# A helical minibinder against a Blautia sigma-70 region 2 protein

A tyrosine on one of the target's helices offers a binder two kinds of chemistry: a broad ring to lean against and a hydroxyl for hydrogen bonding. It borders a largely hydrophobic patch on an RNA polymerase sigma-70 region 2 domain-containing protein from Blautia. All structures and binding effects described here are computed, not measured.

The target sequence, possibly one domain of the protein: MTEEKFREIFHQYYRLVMKAAYCVLYDADLSQDICQETFLTFLEKVDTVDTTRFAEWFAVCSRRKAIDYCKKAYQVHEVVTADRAEKEDTDKMTQKKDSGGKSTGYYNDDMAQMMVHKEFTGKILNSLKTKNIDWYEIVMRTYVMGENDEEIARALGITIGNVRTKRHRMMEWLKQRYQSEYDSL

The starting binder, 70 residues long: SPILKELDDQINDNKDKIAKIKFEKWKDKDKLSDKEKKEKRQLISEYLEIIIILNLMKFEALVFVLPNGQ

Backbone model:
């Protein structure tokens, strides 16, 4: 498999993979982990996957991994917390850094700007989740999972008009509350 | 809109940076060792994280930069 072909497949299917995991897990961070595992499994098995059935393969693989995670998490819950050290390893988000070797300026500016926005985005997403779970779901489904308004309406059990109204109110609420902080980034 | 186009351009530029990740090594073997799996998983994780951040930056621009007349 060529790198260009993998990138095409990744961009075509990562949203489907995220969606399939999220329908089981209801957790975006866990779904991102499942997505990583799904694409790793795809790379290991790519020579055996029917190229006319990638969508089915990705959806089934992702859903199965998400269900297996739930079974494993249930078993860990019954067996009191033997793996506490592994949980602490997942908090190594302070490994930010510079792979190095790129020219100065461009690489550092882009990465620094993305890290500042990552922190700000995390803050506003947490604020949305606390304020209104439907608002949080609309953002994640639109921008992370690539769902359209009809898909979002179906997932939330509301009308397309309600999705659009909620999105508008959410955007106004964010603007009123966070505009000054955004301008300072 | 200029800022959405700039963010789309950054997404495309990031694809080029990730293209420098050597996927050719992934074709040379039928199976990955445990060390190679950890390395590939980390690279896929970084790619996914960057794409998600850039997509959410488009959301931020729609909220905070572009006029929302509705």
């Amino acid at each position: 498999m060529t790198e260009e072909k993998f990138r095409e497949i990744f961009h075509q299917y990562y949203r489907l993979v995220m969606k399939a995991a999220y329908c089981v897990l209801y957790d975006a961070d866990l779904s991102q982990d499942i997505c990583q595992e799904t694409f790793l499994t795809f790379l290991e098995k790519v020579d055996t996957v029917d190229t006319t059935r990638f969508a089915e393969w990705f959806a089934v693989c992702s859903r199965r991994k998400a269900i297996d995670y739930c079974k494993k998490a249930y078993q860990v819950h019954e067996v009191v917390t033997a793996d506490r050290a592994e949980k602490e390893d997942t908090d190594k988000m302070t490994q930010k850094k510079d792979s190095g070797g790129k020219s100065t300026g461009y690489y550092n500016d882009d990465m620094a700007q993305m890290m500042v926005h990552k922190e700000f985005t995390g803050k506003i997403l947490n604020s949305l989740k606390t304020k209104n779970i439907d608002w949080y779901e609309i953002v994640m489904r639109t921008y992370v999972m690539g769902e359209n308004d009809e898909e979002i309406a179906r997932a939330l059990g509301i009308t397309i008009g309600n999705v659009r109204t909620k999105r508008h109110r959410m955007m106004e609420w964010l603007k009123q509350r966070y505009q000054s902080e955004y301008d300072s980034l | 809109s200029p800022i959405l186009k700039e963010l789309d351009d950054q997404i495309n530029d990031n694809k080029d940076k990730i293209a420098k990740i050597k996927f050719e090594k992934w074709k040379d073997k039928d199976k990955l060792s445990d060390k190679e799996k950890k390395e590939k998983r980390q690279l896929i994780s970084e790619y996914l994280e960057i794409i998600i951040i850039l997509n959410l930056m488009k959301f931020e621009a729609l909220v905070f930069v572009l006029p929302n007349g509705q």

The binder engages the target mainly through two helices. The first lies near the target's N-terminus, against Phe6, His11 and Leu43. The second runs past target Gln36 and Met114 to the patch formed by that tyrosine, Tyr143, with Phe120, Leu174 and Tyr182. Each round makes one edit to the working design, the best so far, and is judged against it.

## The middle of the second helix

Round 1, N55R, leaves the prediction essentially unchanged. Binder Asn55 hydrogen-bonds to target Tyr14, whereas arginine bonds to the backbone of target Tyr143 and brings its positive charge near target Arg15. One bond replaces another, with possible repulsion besides, and the edit is not kept.

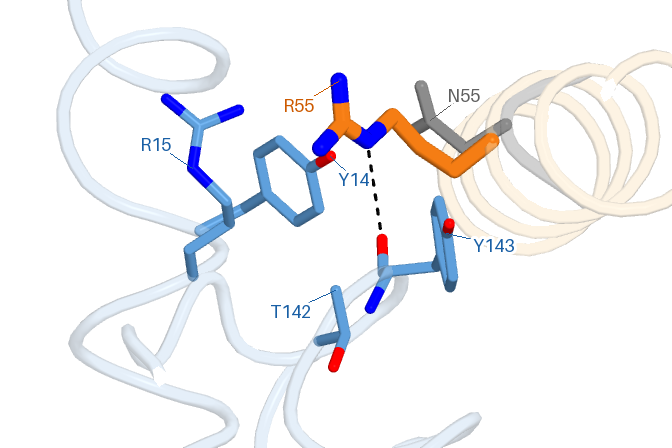
N55R beside target Tyr14, Arg15 and Tyr143, with the old side chain gray, the new one orange and target residues blue. Dashes in these pictures mark polar contacts in a single prediction; only those that persist from model to model count as bonds in the text.

In round 2, L54Y scores level with the working design. Either side chain rests against target Met114, so the ring and hydroxyl seem to find no additional partner. Leucine stays.

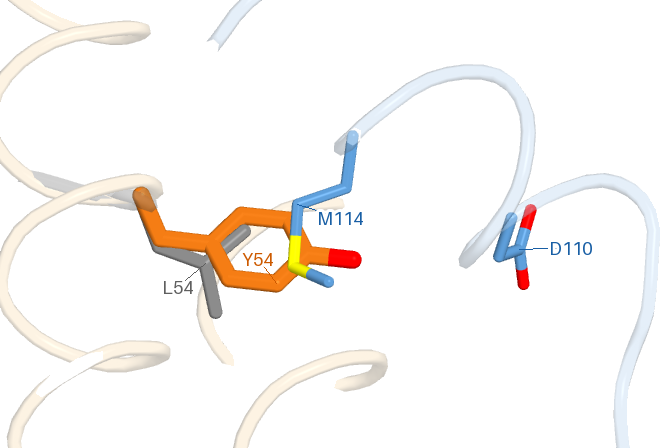
L54Y with target Asp110 and Met114.

## Either side of the binder's connecting loop

Round 3 makes K27I, which is predicted to be tolerated, without gain. Binder Lys27, late in the first helix, has no consistent partner, while isoleucine meets target Met1 and Thr2. These lie in a terminal loop, where added contact may be worth little. The edit is set aside.

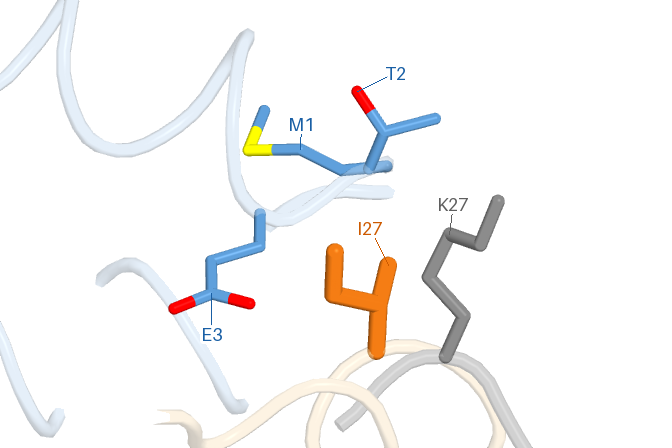
K27I with target Met1, Thr2 and Glu3.

K40I, in round 4, comes out even. Early in the binder's second helix, Lys40 only grazes target Leu40, and isoleucine settles against it. The nonpolar pairing looks suitable, but it does not earn a place in the working design.

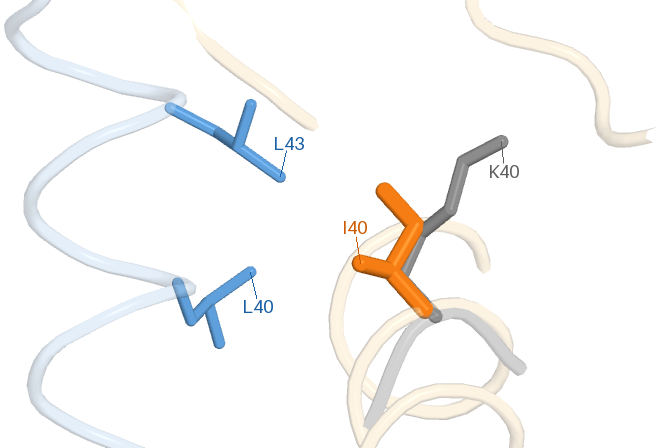
K40I with target Leu40 and Leu43.

## The flank of the first helix

Round 5, K17R, brings neither a predicted gain nor a loss. Binder Lys17 makes no lasting contact with the target, and arginine merely brushes target Asp110, Met111 and Met114, apparently too lightly to matter.

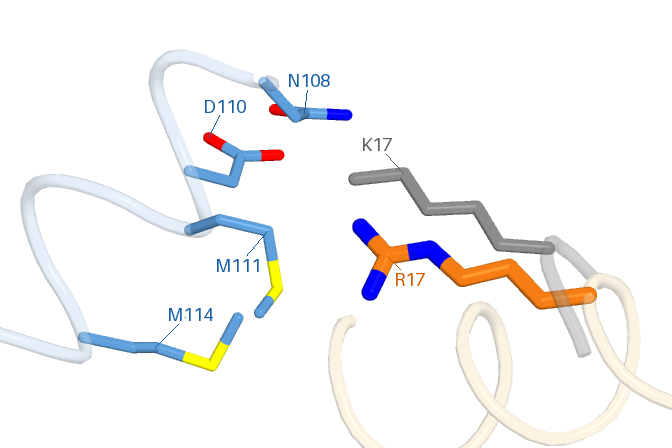
K17R with target Asn108, Asp110, Met111 and Met114.

K17A, in round 6, also scores level. Alanine has no regular partner either, and the indifference to both length and charge suggests that this position contributes little to the interface. The starting sequence remains the working design.

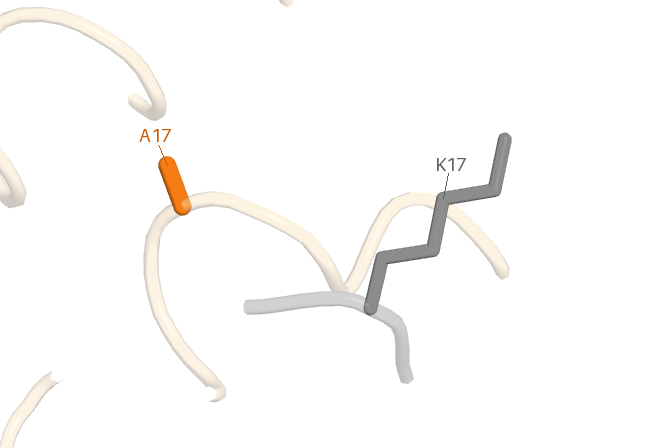
K17A, with the old binder laid onto the new pose and no target residue close enough to draw.

## Along the second helix

In round 7, I44V comes out ahead in the prediction and is carried forward. Binder Ile44 touches target Gln36 and Phe39; valine, one carbon smaller, keeps only Gln36. The pose shifts, bringing binder Asn12 against target His11 and binder Lys15 against target Phe10 and Tyr14. In exchange, binder Leu32 and Lys37 let go of target Glu44, and binder Ser45 loses its hydrogen bond to target Gln36. The smaller side chain may allow the helices to seat more favorably as a whole.

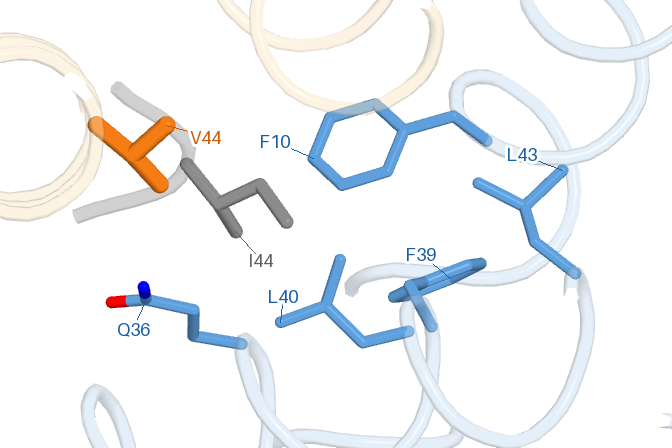
I44V with target Phe10, Gln36, Phe39, Leu40 and Leu43.

Round 8, L62F, makes no appreciable difference to the prediction. Near the far end of the helix, leucine and phenylalanine both lean on target Tyr143. A larger hydrophobic surface alone seems to add nothing, and the edit is dropped.

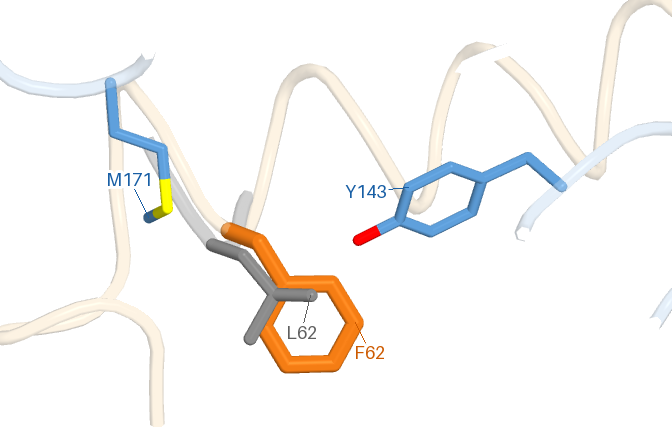
L62F with target Tyr143 and Met171.

L56P, in round 9, is predicted to be severely damaging. Binder Leu56 sits against target Thr121, but the proline variant cannot be placed reliably on the target. Proline lacks the backbone NH that a helix uses for hydrogen bonding, so it probably distorts the binder's main contact helix. Leucine is retained.

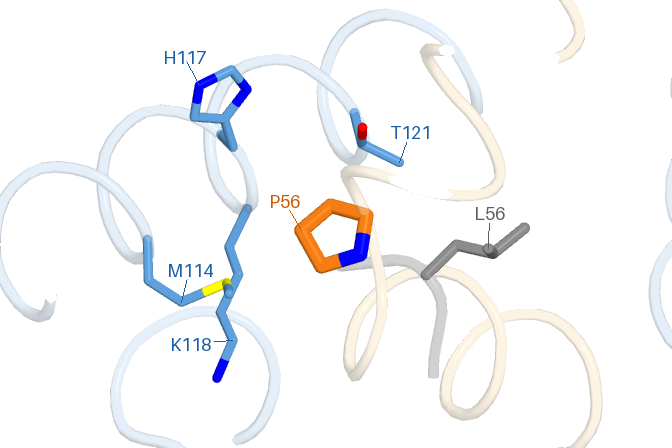
L56P, with the old binder laid onto the new pose, beside target Met114, His117, Lys118 and Thr121.

Round 10, L62H, yields a predicted gain and joins the working design. Histidine preserves leucine's contact with target Tyr143 and adds a hydrogen bond to it. Since phenylalanine supplies a ring without benefit, the polar ring nitrogens are the likely advantage. Other contacts also move and may contribute: binder Ala19 meets target Phe10 and binder Ser45 regains its bond to target Gln36, while contacts with target Leu40 and Glu44 are lost.

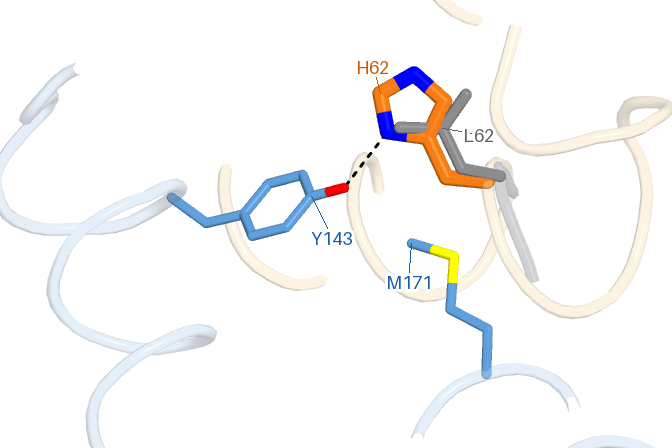
L62H with target Tyr143 and Met171.

In round 11, R41S scores alongside the working design and is not adopted. Binder Arg41 lies against target Gln36 and forms a salt bridge with target Glu37, whereas serine scarcely reaches Gln36. The bridge appears dispensable, as ion pairs often are when water competes for the charges.

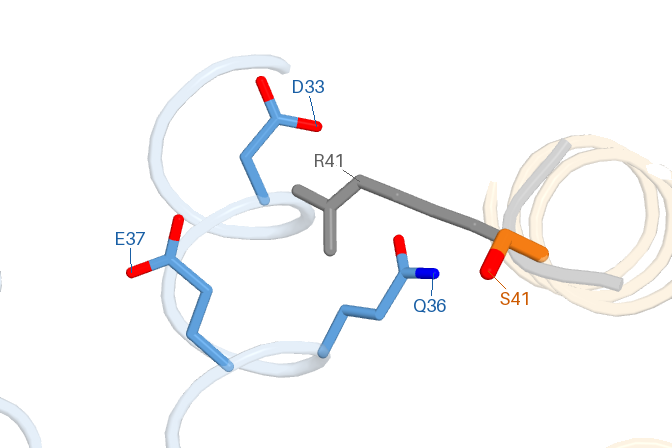
R41S with target Asp33, Gln36 and Glu37.

E60W comes out behind in the prediction in round 12, so glutamate stays. Binder Glu60 hydrogen-bonds to target His117 and Thr121 and lies against Phe120 and Tyr182. Tryptophan gives up His117, keeps the others and adds target Ile124. Meanwhile, binder Asn55 and Lys58 lose touch with target Tyr143, and binder Leu48 loses a backbone hydrogen bond with target Gln32. The bulky indole may nudge the helix out of its preferred seat.

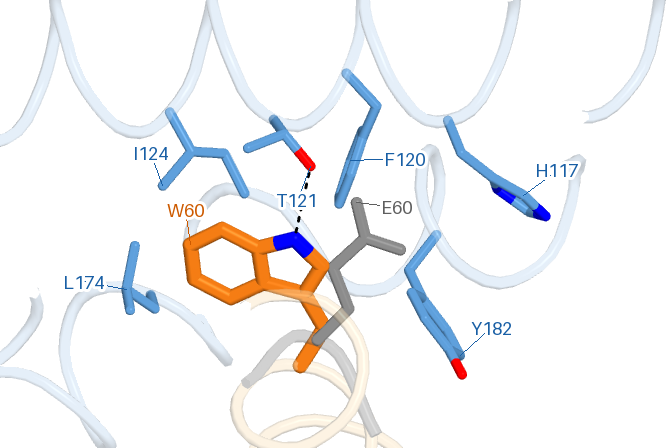
E60W with target His117, Phe120, Thr121, Ile124 and Tyr182.

## The inner face of the first helix

Round 13, K22M, is predicted to be advantageous and is kept. Binder Lys22 lies among target Phe6, Gln36 and Phe39, hydrogen-bonding to the Gln36 backbone. Methionine forfeits that bond but retains these neighbors and adds target Phe10 and Leu40. A flexible, uncharged chain plausibly suits this oily cluster, where lysine's charge would be costly to shield from water. Elsewhere, binder Lys20, Trp26 and Arg41 also gain contacts.

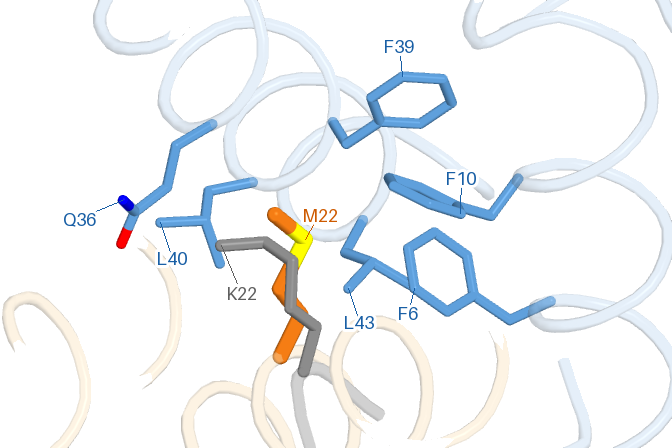
K22M with target Phe6, Phe10, Gln36, Phe39 and Leu40.

## Facing the target's C-terminal helices

In round 14, V65A is neutral in the prediction. At the tip of the binder's second helix, alanine still reaches target Tyr182 as valine does, suggesting that a methyl group is enough. The working design keeps valine.

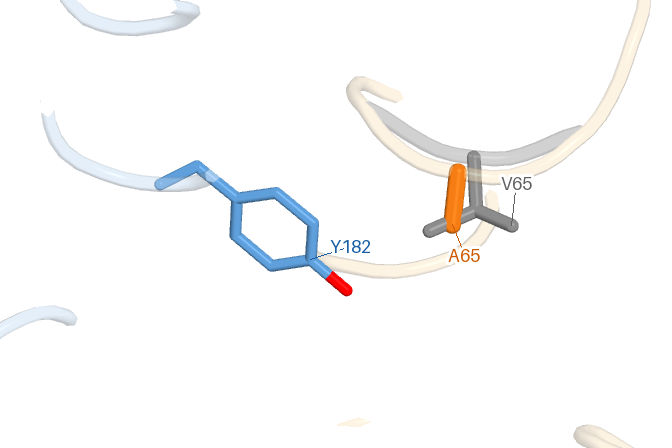
V65A with target Tyr182.

Round 15, E60Y, comes out even and is not carried forward. Like tryptophan, tyrosine loses glutamate's bond to target His117, keeps one to Thr121, and touches Phe120, Ile124 and Tyr182. Losing the charge or the His117 bond therefore cannot by itself explain tryptophan's predicted loss. Ring size or shape is a likelier cause.

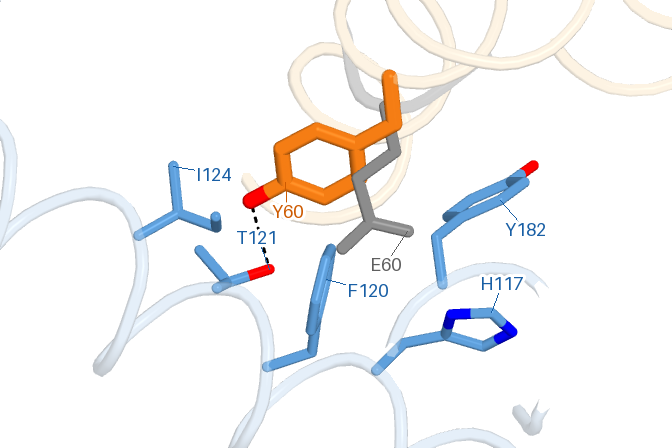
E60Y with target His117, Phe120, Thr121, Ile124 and Tyr182.

I53L, in round 16, scores neither above nor below the working design. Both isomers contact target Met114 and Lys118, and leucine also reaches Thr121. Binder Glu60, however, loses packing against target His117 and Tyr182 while gaining Ile124, so the changes may cancel. Isoleucine remains.

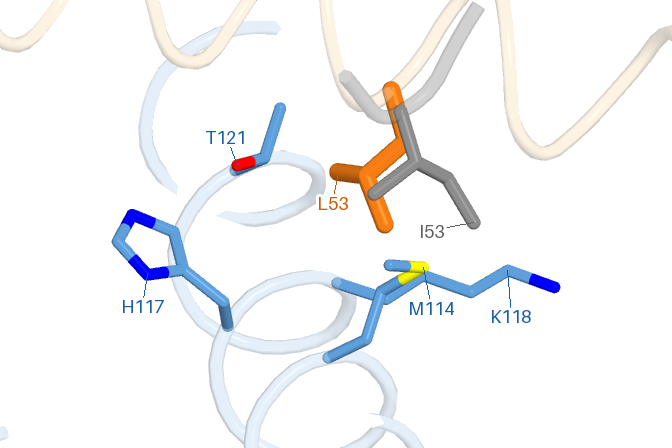
I53L with target Met114, His117, Lys118 and Thr121.

Round 17, E49D, is predicted to be tolerated, with no advantage to keep. Binder Glu49 forms a salt bridge with target Lys118; the shorter aspartate loses it and sits near the like charge of target Asp29. Both changes look unfavorable, so the contacts do not explain the level result.

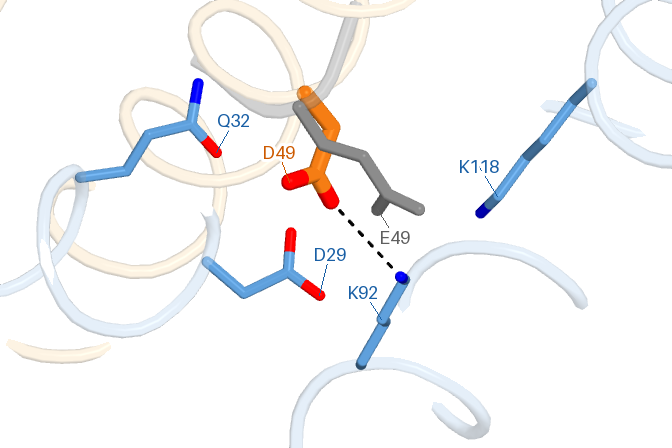
E49D with target Asp29, Gln32, Lys92 and Lys118.

## Beside the target's N-terminus

In round 18, F23L leaves the prediction about where it stands and is not adopted. Phe23, on the binder's first helix, covers target Met1, Thr2, Glu3 and Phe6. Leucine keeps Glu3 and Phe6 and trades the terminal residues for target Leu43. An aliphatic chain appears to serve as well as a ring here.

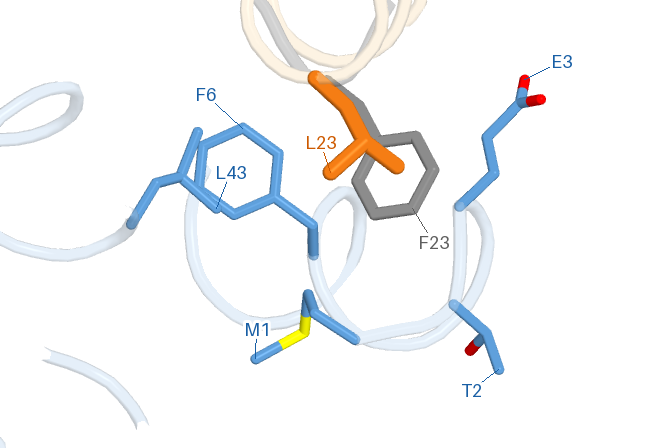
F23L with target Met1, Thr2, Glu3, Phe6 and Leu43.

## The interface as a whole

The best design carries K22M+I44V+L62H and comes out far ahead of the start in the prediction.

Its sequence: SPILKELDDQINDNKDKIAKIMFEKWKDKDKLSDKEKKEKRQLVSEYLEIIIILNLMKFEAHVFVLPNGQ

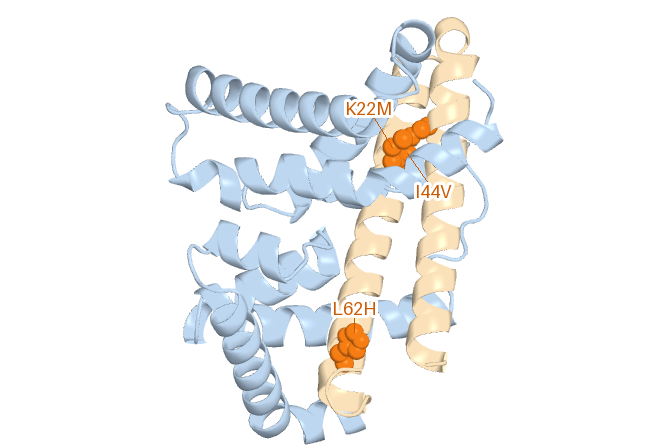
The final complex, with the target pale blue, the binder pale orange and the side chains that differ from the start as orange spheres.

The predictions favor a binder with a flexible hydrophobic side chain at position 22, among target Phe6, Phe10 and Phe39; a compact valine at 44, beside target Gln36; and a ring capable of hydrogen bonding at 62, against target Tyr143. Binder Leu56, Phe59, Val63 and Phe64 supply much of the modelled nonpolar contact with the target's C-terminal helices, although the last three are untested by edits. At binder position 60, glutamate and tyrosine serve about equally, each bonding to target Thr121.

Extra contact at binder positions 27 and 40 brings no predicted gain, and the salt bridges from 41 and 49 each appear dispensable. The substitutions to avoid, by these predictions, are tryptophan at 60 and, above all, proline at 56, within the helix that carries much of the interface.